# Mutations in a minibinder against a DUF1788 domain-containing protein

Target, a DUF1788 domain-containing protein from Bacilli: MTENIKVRIEHLKEKMDDPKFQHNEGLSNEVGYYVFDYPADQELYMRKQIDKIQESPLAARVNLKVFDIYDIMMHLLKDQEKYTGSDPIPILEDIEKNQGFDVLIEQINNILEMSENNNLIVGYIKERIPEGDGQCIVFLTGLGKVYPIIRAHKILNTMHQVLDNNPVVMFYPGNYDEMSLRAFGEIKDQNYYRAFRID

Starting binder: MEELKKRLKKVADKLFILNLFKFGKAIAAGEEDGEEYKEFEKIMSQNSALAMIVADGFFEDEEFSEEEIEEMIEELEKVLEENE

Computed backbone of the complex, before any changes:
Amino acid sequence: MTENIKVRIEHLKEKMDDPKFQHNEGLSNEVGYYVFDYPADQELYMRKQIDKIQESPLAARVNLKVFDIYDIMMHLLKDQEKYTGSDPIPILEDIEKNQGFDVLIEQINNILEMSENNNLIVGYIKERIPEGDGQCIVFLTGLGKVYPIIRAHKILNTMHQVLDNNPVVMFYPGNYDEMSLRAFGEIKDQNYYRAFRID
Amino acid sequence: MEELKKRLKKVADKLFILNLFKFGKAIAAGEEDGEEYKEFEKIMSQNSALAMIVADGFFEDEEFSEEEIEEMIEELEKVLEENE
């Protein structure tokens, strides 16, 4: 298992260094969205490997941008303090205690505007990547940590509609097959997209 | 199987709650870069990923037996208890 992942990481690095991958060339009418799936019990190993890539000369050459979705969520929640004058986290804690988890989830999703395709998470990422094709490679991490607030298919679907100029690699802790690519949860008939598995 | 799914959902919900409030407290105290919080975050990252895969409907692909699911739930419940 770990040896197979090591080989797949080397293949990912080769693809990252390829100008055709960097500029989404050869994809026809598809966007450069990719999934690197791995067993959930390898989460800490994968974190170390992503850190190594981030610190490597390759990352500087391709202008690698790494976004942990959980860190973005927490930043956006804490950022509410600028507008309300209070730390939102104790307020959310009181909501959970008094009104339950479903109300907490609703409040978080409202704050993040998750009913919108151009939500605050997508906006955060868009502000931090360069404009134009082939200007960076994007890694998405932290999908387990935002469960069950934000499901992976929602992230892919909303980002696909807004961030289509640069390759995006989603690191997914699980077994990701092609049927999951089309109907990863609720997206079946409308905003169909295709994410290519990195093997 | 439906009872195991409900039980797992509850554990996943509580793991998220624990993550959220521990992180919020660490930031408020200026300790989010400290070793104690970072070790906690690593443990929760591993277990949240596991909870996501098991709870998100992969039961219907029959990758896991009910016994395996119950063992996963018990491990997640133990993690939750140890870190509350």
């Amino acid at each position: 298992m770990t040896e197979n992942i090591k080989v797949r990481i080397e293949h990912l690095k080769e693809k990252m260094d390829d100008p055709k991958f960097q500029h989404n060339e050869g994809l026809s009418n598809e966007v450069g969205y990719y999934v690197f799936d791995y067993p959930a019990d390898q989460e800490l190993y994968m974190r170390k490997q992503i850190d190594k890539i981030q610190e490597s000369p390759l990352a500087a050459r391709v202008n690698l941008k790494v976004f942990d979705i959980y860190d973005i969520m927490m930043h956006l929640l804490k950022d509410q303090e600028k507008y309300t004058g209070s730390d939102p986290i104790p307020i959310l804690e009181d909501i959970e205690k008094n009104q339950g988890f479903d109300v907490l989830i609703e409040q978080i999703n409202n704050i993040l505007e998750m009913s919108e395709n151009n939500n605050l998470i997508v906006g955060y990422i868009k502000e931090r990547i360069p404009e134009g094709d082939g200007q960076c490679i994007v890694f998405l991490t932290g999908l387990g940590k935002v469960y069950p607030i934000i499901r992976a298919h929602k992230i892919l679907n909303t980002m696909h509609q807004v961030l289509d100029n640069n390759p995006v690699v989603m690191f997914y802790p699980g077994n990701y097959d092609e049927m999951s690519l089309r109907a990863f949860g609720e997206i079946k008939d409308q905003n169909y997209y295709r994410a290519f598995r990195i093997d | 199987m439906e009872e195991l799914k409900k039980r797992l959902k509850k554990v996943a919900d509580k793991l998220f709650i624990l993550n959220l409030f521990k992180f919020g407290k660490a930031i408020a105290a200026g300790e989010e870069d400290g070793e104690e919080y970072k070790e906690f975050e690593k443990i929760m990252s591993q277990n949240s990923a596991l909870a996501m895969i098991v709870a998100d409907g992969f039961f219907e692909d029959e990758e896991f037996s009910e016994e395996e699911i119950e063992e996963m739930i018990e491990e997640l419940e133990k993690v939750l208890e140890e870190n509350e």

All structures and binding effects described here came from computation rather than measurement.

## Phe16Leu and Leu20Pro

After Phe16Leu and Leu20Pro in helix 1, the binder was predicted to bind more loosely than the starting design, which remained the reference. Phe16 had packed against target Met73, Phe101, Ile108, Pro148 and Ile149, while Leu20 had touched target Met74 and hydrogen-bonded through its backbone to target Tyr70. The variant could not be placed reliably. Lost aromatic bulk, helix distortion by proline, or both may have been responsible.

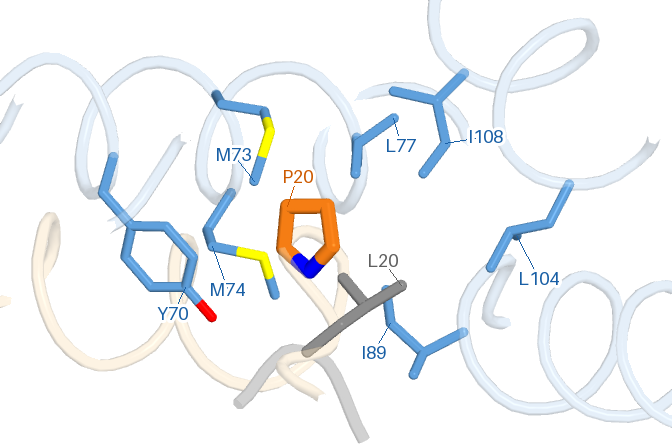
Leu20Pro laid onto the reference pose near target Tyr70, Met73 and Met74, with the old side chain gray, the new one orange and target residues blue. Here and below, any dashes link polar atoms that lie close in one sampled model; a bond that most other predictions lack is treated as absent in the text.

## Ala12Lys

The Ala12Lys variant showed weaker computed binding than the reference. Ala12 in helix 1 had rested against target Tyr147, and no dependable pose emerged with lysine. A long, charged side chain may have fitted poorly where a methyl group had sat.

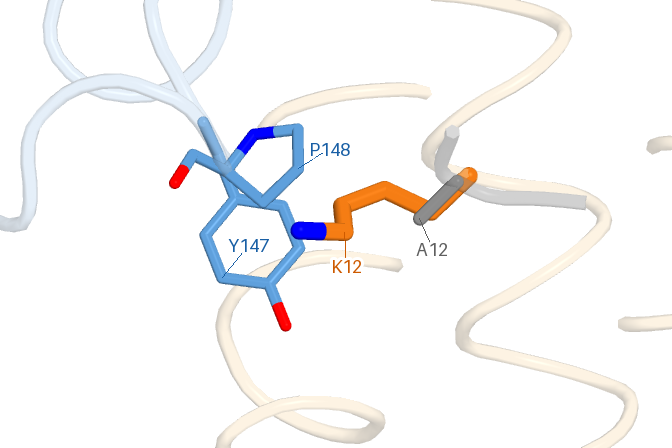
Ala12Lys laid onto the reference pose beside target Tyr147 and Pro148.

## Phe16Ser and Ile17Ala

The pair Phe16Ser and Ile17Ala ranked below the reference in predicted binding. Ile17 had packed against target Glu96 and Phe101, next to the hydrophobic patch covered by binder Phe16. The new arrangement was uncertain, but shortening both side chains plausibly removed useful nonpolar packing.

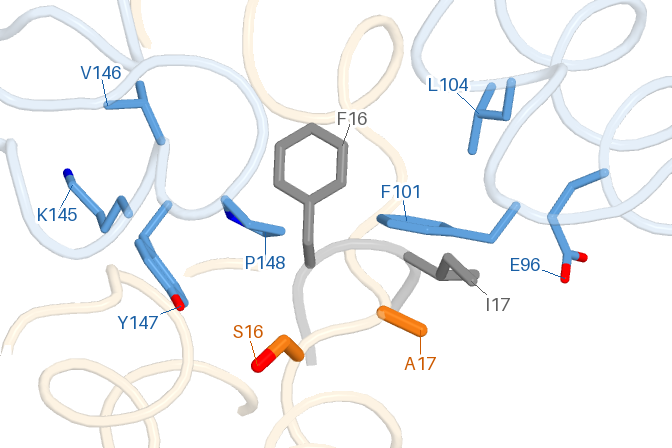
Phe16Ser and Ile17Ala laid onto the reference pose near target Glu96, Phe101 and Pro148.

## Phe23Gln

The predicted consequence of Phe23Gln was a large improvement in binding, and this variant became the reference. Phe23 in helix 1 had lain against target Tyr70 and Met74. Glutamine kept both contacts and added a hydrogen bond to that tyrosine, suggesting that its amide suited the site better than a nonpolar ring. Binder Phe16 also gained target Ile105, and binder Ile27 shifted from target Lys78 to Met74.

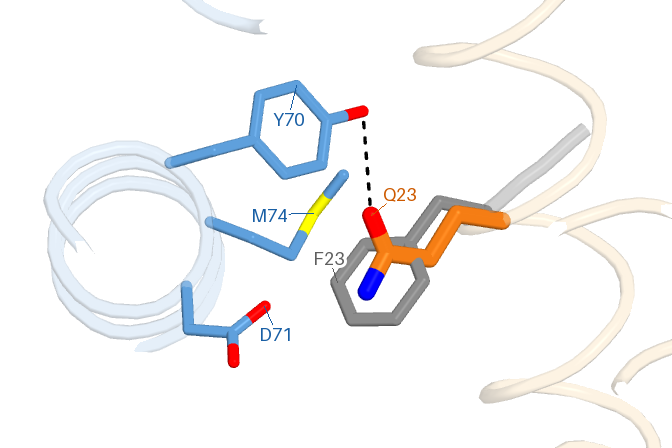
Phe23Gln with target Tyr70, Asp71 and Met74.

## Ser48Arg

With Ser48Arg in helix 2, the binder was predicted to underperform the reference. Serine had only grazed target Gly144 and Lys145, whereas arginine hydrogen-bonded to the backbones of both and of target Tyr147. However, binder Asn19 lost its hydrogen bond and packing with target Tyr70, and binder Phe16 lost target Ile105. These losses may have outweighed the new bonds.

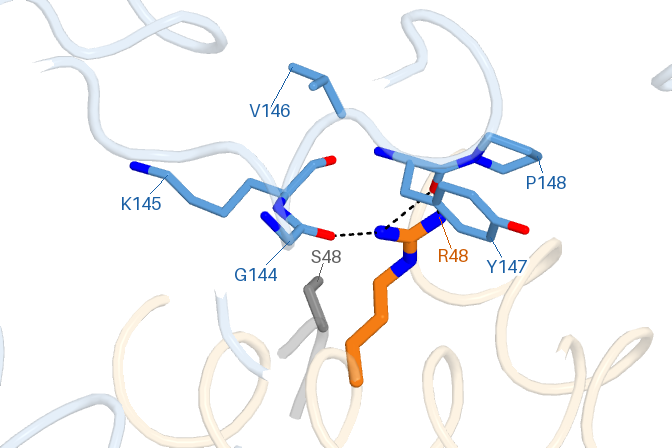
Ser48Arg with target Gly144, Lys145 and Tyr147.

## Phe21Glu and Ile27Glu

After Phe21Glu and Ile27Glu in helix 1, the binder was expected to bind far more loosely than the reference. Phe21 had nestled among target Ile89, Leu92, Glu93, Glu96 and Leu104, and binder Ile27 had touched target Met74. No reliable complex was obtained. Carboxylates probably suited this hydrophobic, partly acidic surface poorly, although neither mutation was tested alone.

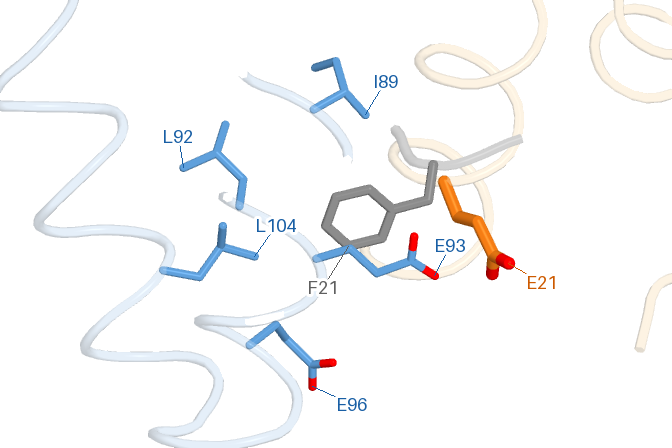
Phe21Glu laid onto the reference pose among target Ile89, Leu92, Glu93, Glu96 and Leu104.

## Asp13Arg

The Asp13Arg variant had modelled binding on par with the reference and was not retained. Arginine preserved this helix 1 position's contact with target Phe101 and added a salt bridge to target Asp102. Binder Phe16 meanwhile lost target Phe101 and Ile105, possibly cancelling the benefit.

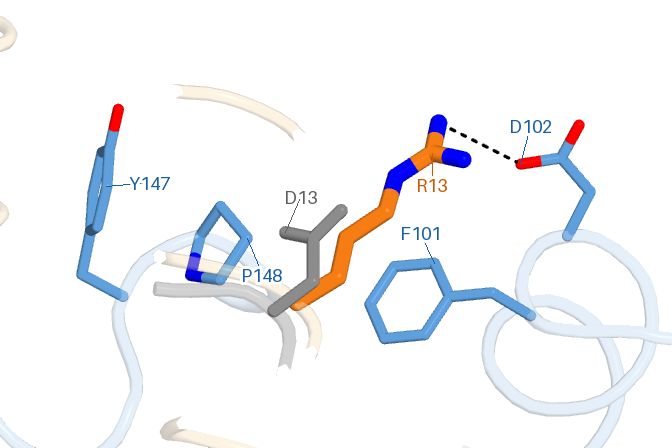
Asp13Arg with target Phe101 and Asp102.

## Gln23Val

The mutation Gln23Val ranked far below the reference in predicted binding. Glutamine had packed against target Tyr70 and Met74 and hydrogen-bonded to the former, while the variant had no trustworthy pose. Valine, like the original phenylalanine, lacks a polar side-chain group, which supported a role for that bond.

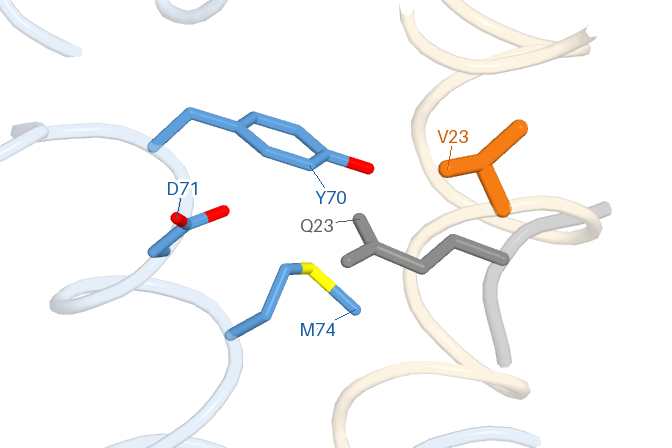
Gln23Val with target Tyr70, Asp71 and Met74.

## Met52Phe

The computed effect of Met52Phe was improved binding, and the mutation joined Phe23Gln in the reference. Methionine in helix 2 had contacted target Tyr147, Tyr172 and Pro173. Phenylalanine kept these and reached target Gly144, so its flat ring may have filled this tyrosine-lined site better. Elsewhere, binder Phe58 gained target His153, while binder Gln23 lost its packing, but not its hydrogen bond, with target Tyr70.

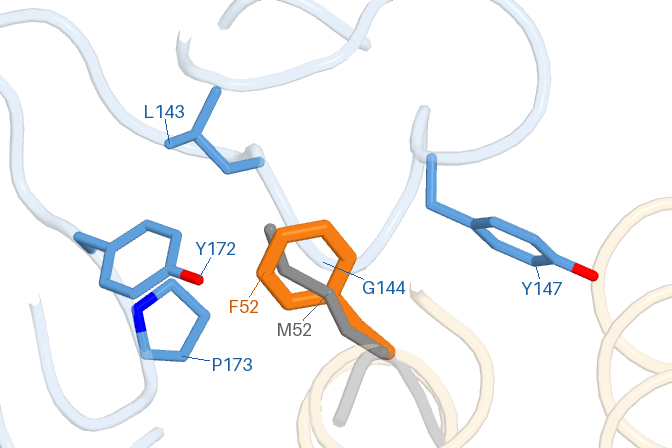
Met52Phe with target Gly144, Tyr147, Tyr172 and Pro173.

## Gly24Thr and Gln46Ile

With Gly24Thr and Gln46Ile in place, predicted binding fell far short of the reference. Threonine in helix 1 packed against target Met74 and Ile89, which glycine had scarcely reached, but binder Leu20 lost its backbone hydrogen bond to target Tyr70. In helix 2, Gln46 had hydrogen-bonded to the backbone of target Ala40 and touched target Asp41 and Leu44; isoleucine made no lasting contact. Either crowding by threonine or loss of the amide could have contributed.

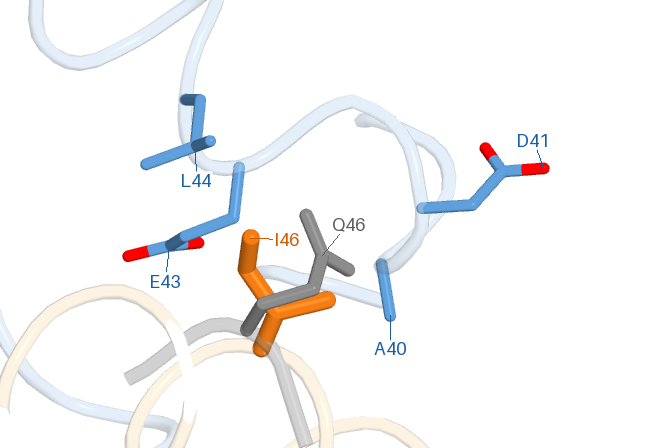
Gln46Ile with target Ala40, Asp41 and Leu44.

## Ala49Leu and Glu63Asp

After Ala49Leu and Glu63Asp, modelled binding was much looser than for the reference. In helix 2, leucine kept alanine's contact with target Glu43 but exchanged target Pro173 for Gly144. Binder Ala12 and Phe16 also lost contacts, hinting that the added bulk shifted the binder. Its loop residue Glu63 had only brushed target Asn175, and aspartate held no steady contact, but a contribution could not be excluded.

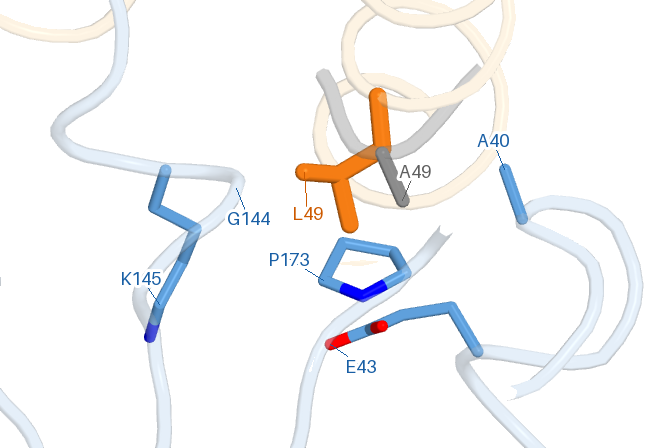
Ala49Leu with target Glu43, Gly144 and Pro173.

## Ile17Val and Ile53Ala

The variant carrying Ile17Val and Ile53Ala had stronger predicted binding than the reference and replaced it. Valine kept isoleucine's contacts with target Glu96 and Phe101. In helix 2, Ile53 had packed against target Ala40 and Gly174, which alanine hardly reached. Binder Asp56 traded a salt bridge with target Arg151 for a hydrogen bond to target Tyr172, and binder Asn19 and Phe58 lost contacts. These changes did not clearly explain the gain.

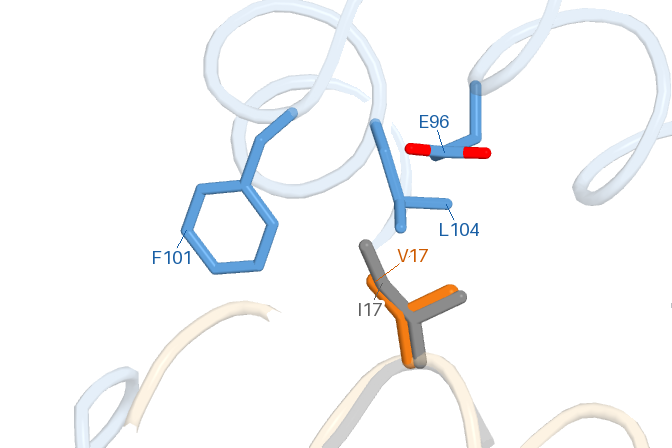
Ile17Val with target Glu96, Phe101 and Leu104.

## Lys42Arg and Ala51Arg

The helix 2 pair Lys42Arg and Ala51Arg stood far below the reference in computed binding. Position 42 still touched target Leu44, and position 51 remained only marginally in contact with target Tyr147. Binder Ala12 lost that tyrosine, and binder Asp56 lost its hydrogen bond to target Tyr172. The larger side chains may have disturbed the fit without adding a salt bridge.

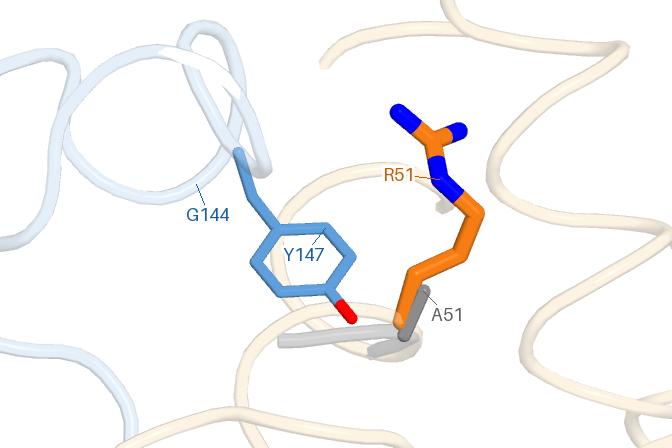
Ala51Arg with target Gly144 and Tyr147.

## Phe59Ile

Predicted binding held near the reference level with Phe59Ile, which was not carried forward. Phenylalanine in helix 2 had merely skimmed target Tyr147, and isoleucine made no persistent contact, consistent with a peripheral position.

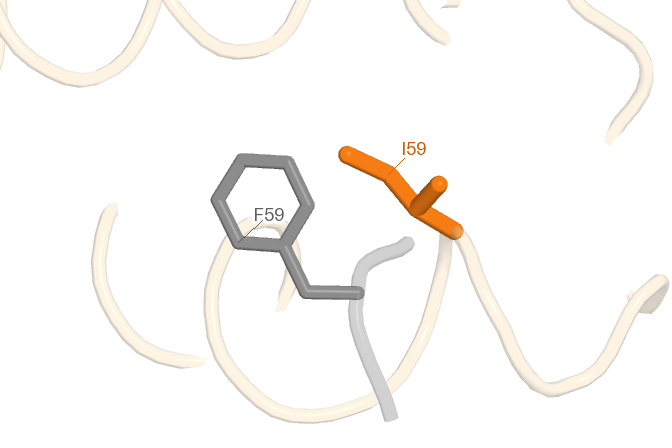
Phe59Ile with the reference binder laid onto the new pose and no target residue close enough to draw.

## Glu41Met

With Glu41Met in place, the binder was predicted to underperform the reference by a wide margin. Glu41 in helix 2 had formed salt bridges with target Arg47 and Lys145, and the variant could not be positioned with confidence. Neutral methionine cannot pair with these charges, which probably accounted for the decline.

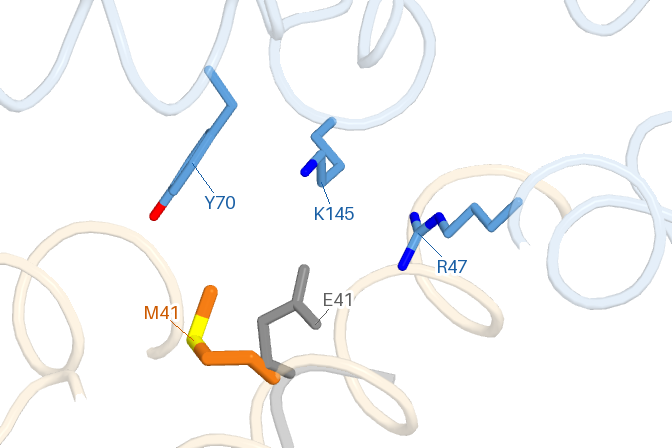
Glu41Met with target Arg47, Tyr70 and Lys145.

## Glu41Met and Gln46His

After Glu41Met and Gln46His, the binder was expected to bind much more loosely than the reference. Methionine lost the salt bridges and only grazed target Tyr70. Histidine kept target Asp41 but lost glutamine's hydrogen bond to target Ala40 and contact with target Leu44. Because Glu41Met alone had already caused a large predicted decline, the effect of histidine remained unresolved.

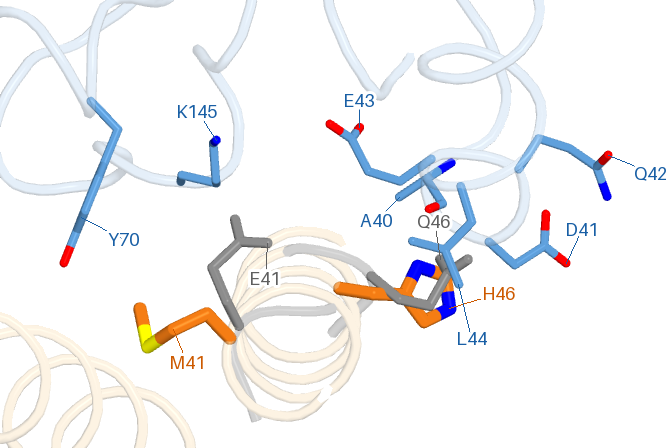
Gln46His and Glu41Met with target Ala40, Asp41, Leu44, Tyr70 and Lys145.

## Glu60Leu

The mutation Glu60Leu roughly matched the reference in predicted binding and was not retained. Glutamate in helix 2 had formed a salt bridge with target Arg151, whereas leucine lay only lightly against target Asp177 and Ser180. That bridge apparently contributed little.

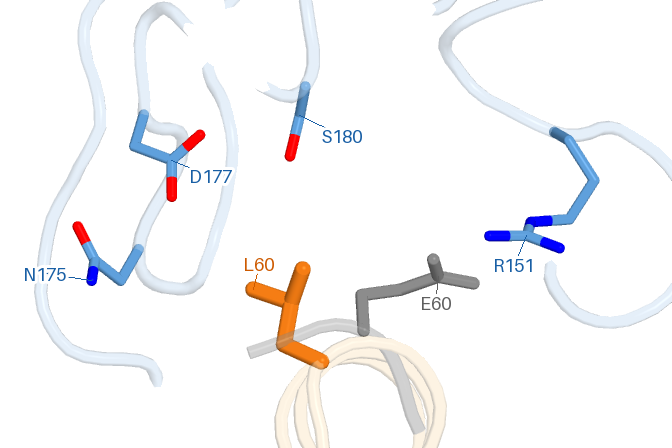
Glu60Leu with target Arg151, Asp177 and Ser180.

## Final design and target preferences

The best design combined Ile17Val, Phe23Gln, Met52Phe and Ile53Ala. Its predicted binding far surpassed that of the starting design, and its interface was modelled with confidence.

Final binder: MEELKKRLKKVADKLFVLNLFKQGKAIAAGEEDGEEYKEFEKIMSQNSALAFAVADGFFEDEEFSEEEIEEMIEELEKVLEENE

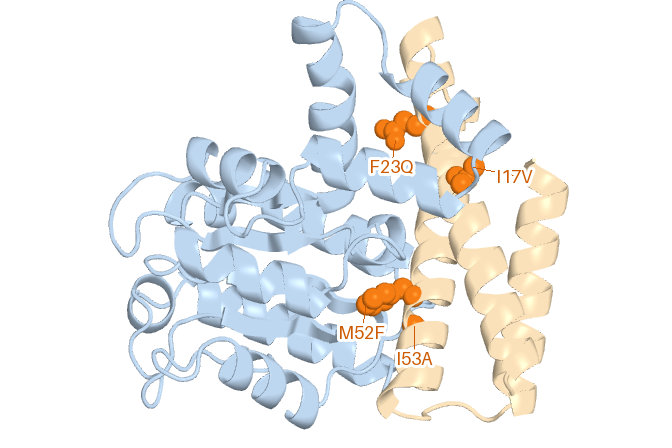
The final complex, with the target pale blue, the binder pale orange and side chains that differ from the start as orange spheres.

In binder helix 1, the predictions favored large hydrophobic side chains at Phe16 and Phe21, facing the patches around target Phe101 and Ile89, although both were changed only in paired mutations. They also favored a small Ala12 against target Tyr147 and a hydrogen-bonding Gln23 beside target Tyr70.

In helix 2, they favored an acidic Glu41 paired with target Arg47 and Lys145, and an aromatic Phe52 against target Tyr147, Tyr172 and Pro173. Paired mutations gave less direct support for binder Gln46, a compact Val17 and small residues at positions 24, 49, 51 and 53.

The predictions argued against lysine at binder position 12, nonpolar residues at 23 or 41 and arginine at 48, and less directly against proline at 20 and acidic residues at 21 and 27. Added polar contacts did not by themselves ensure better predicted binding, so each had to be weighed against contacts lost elsewhere.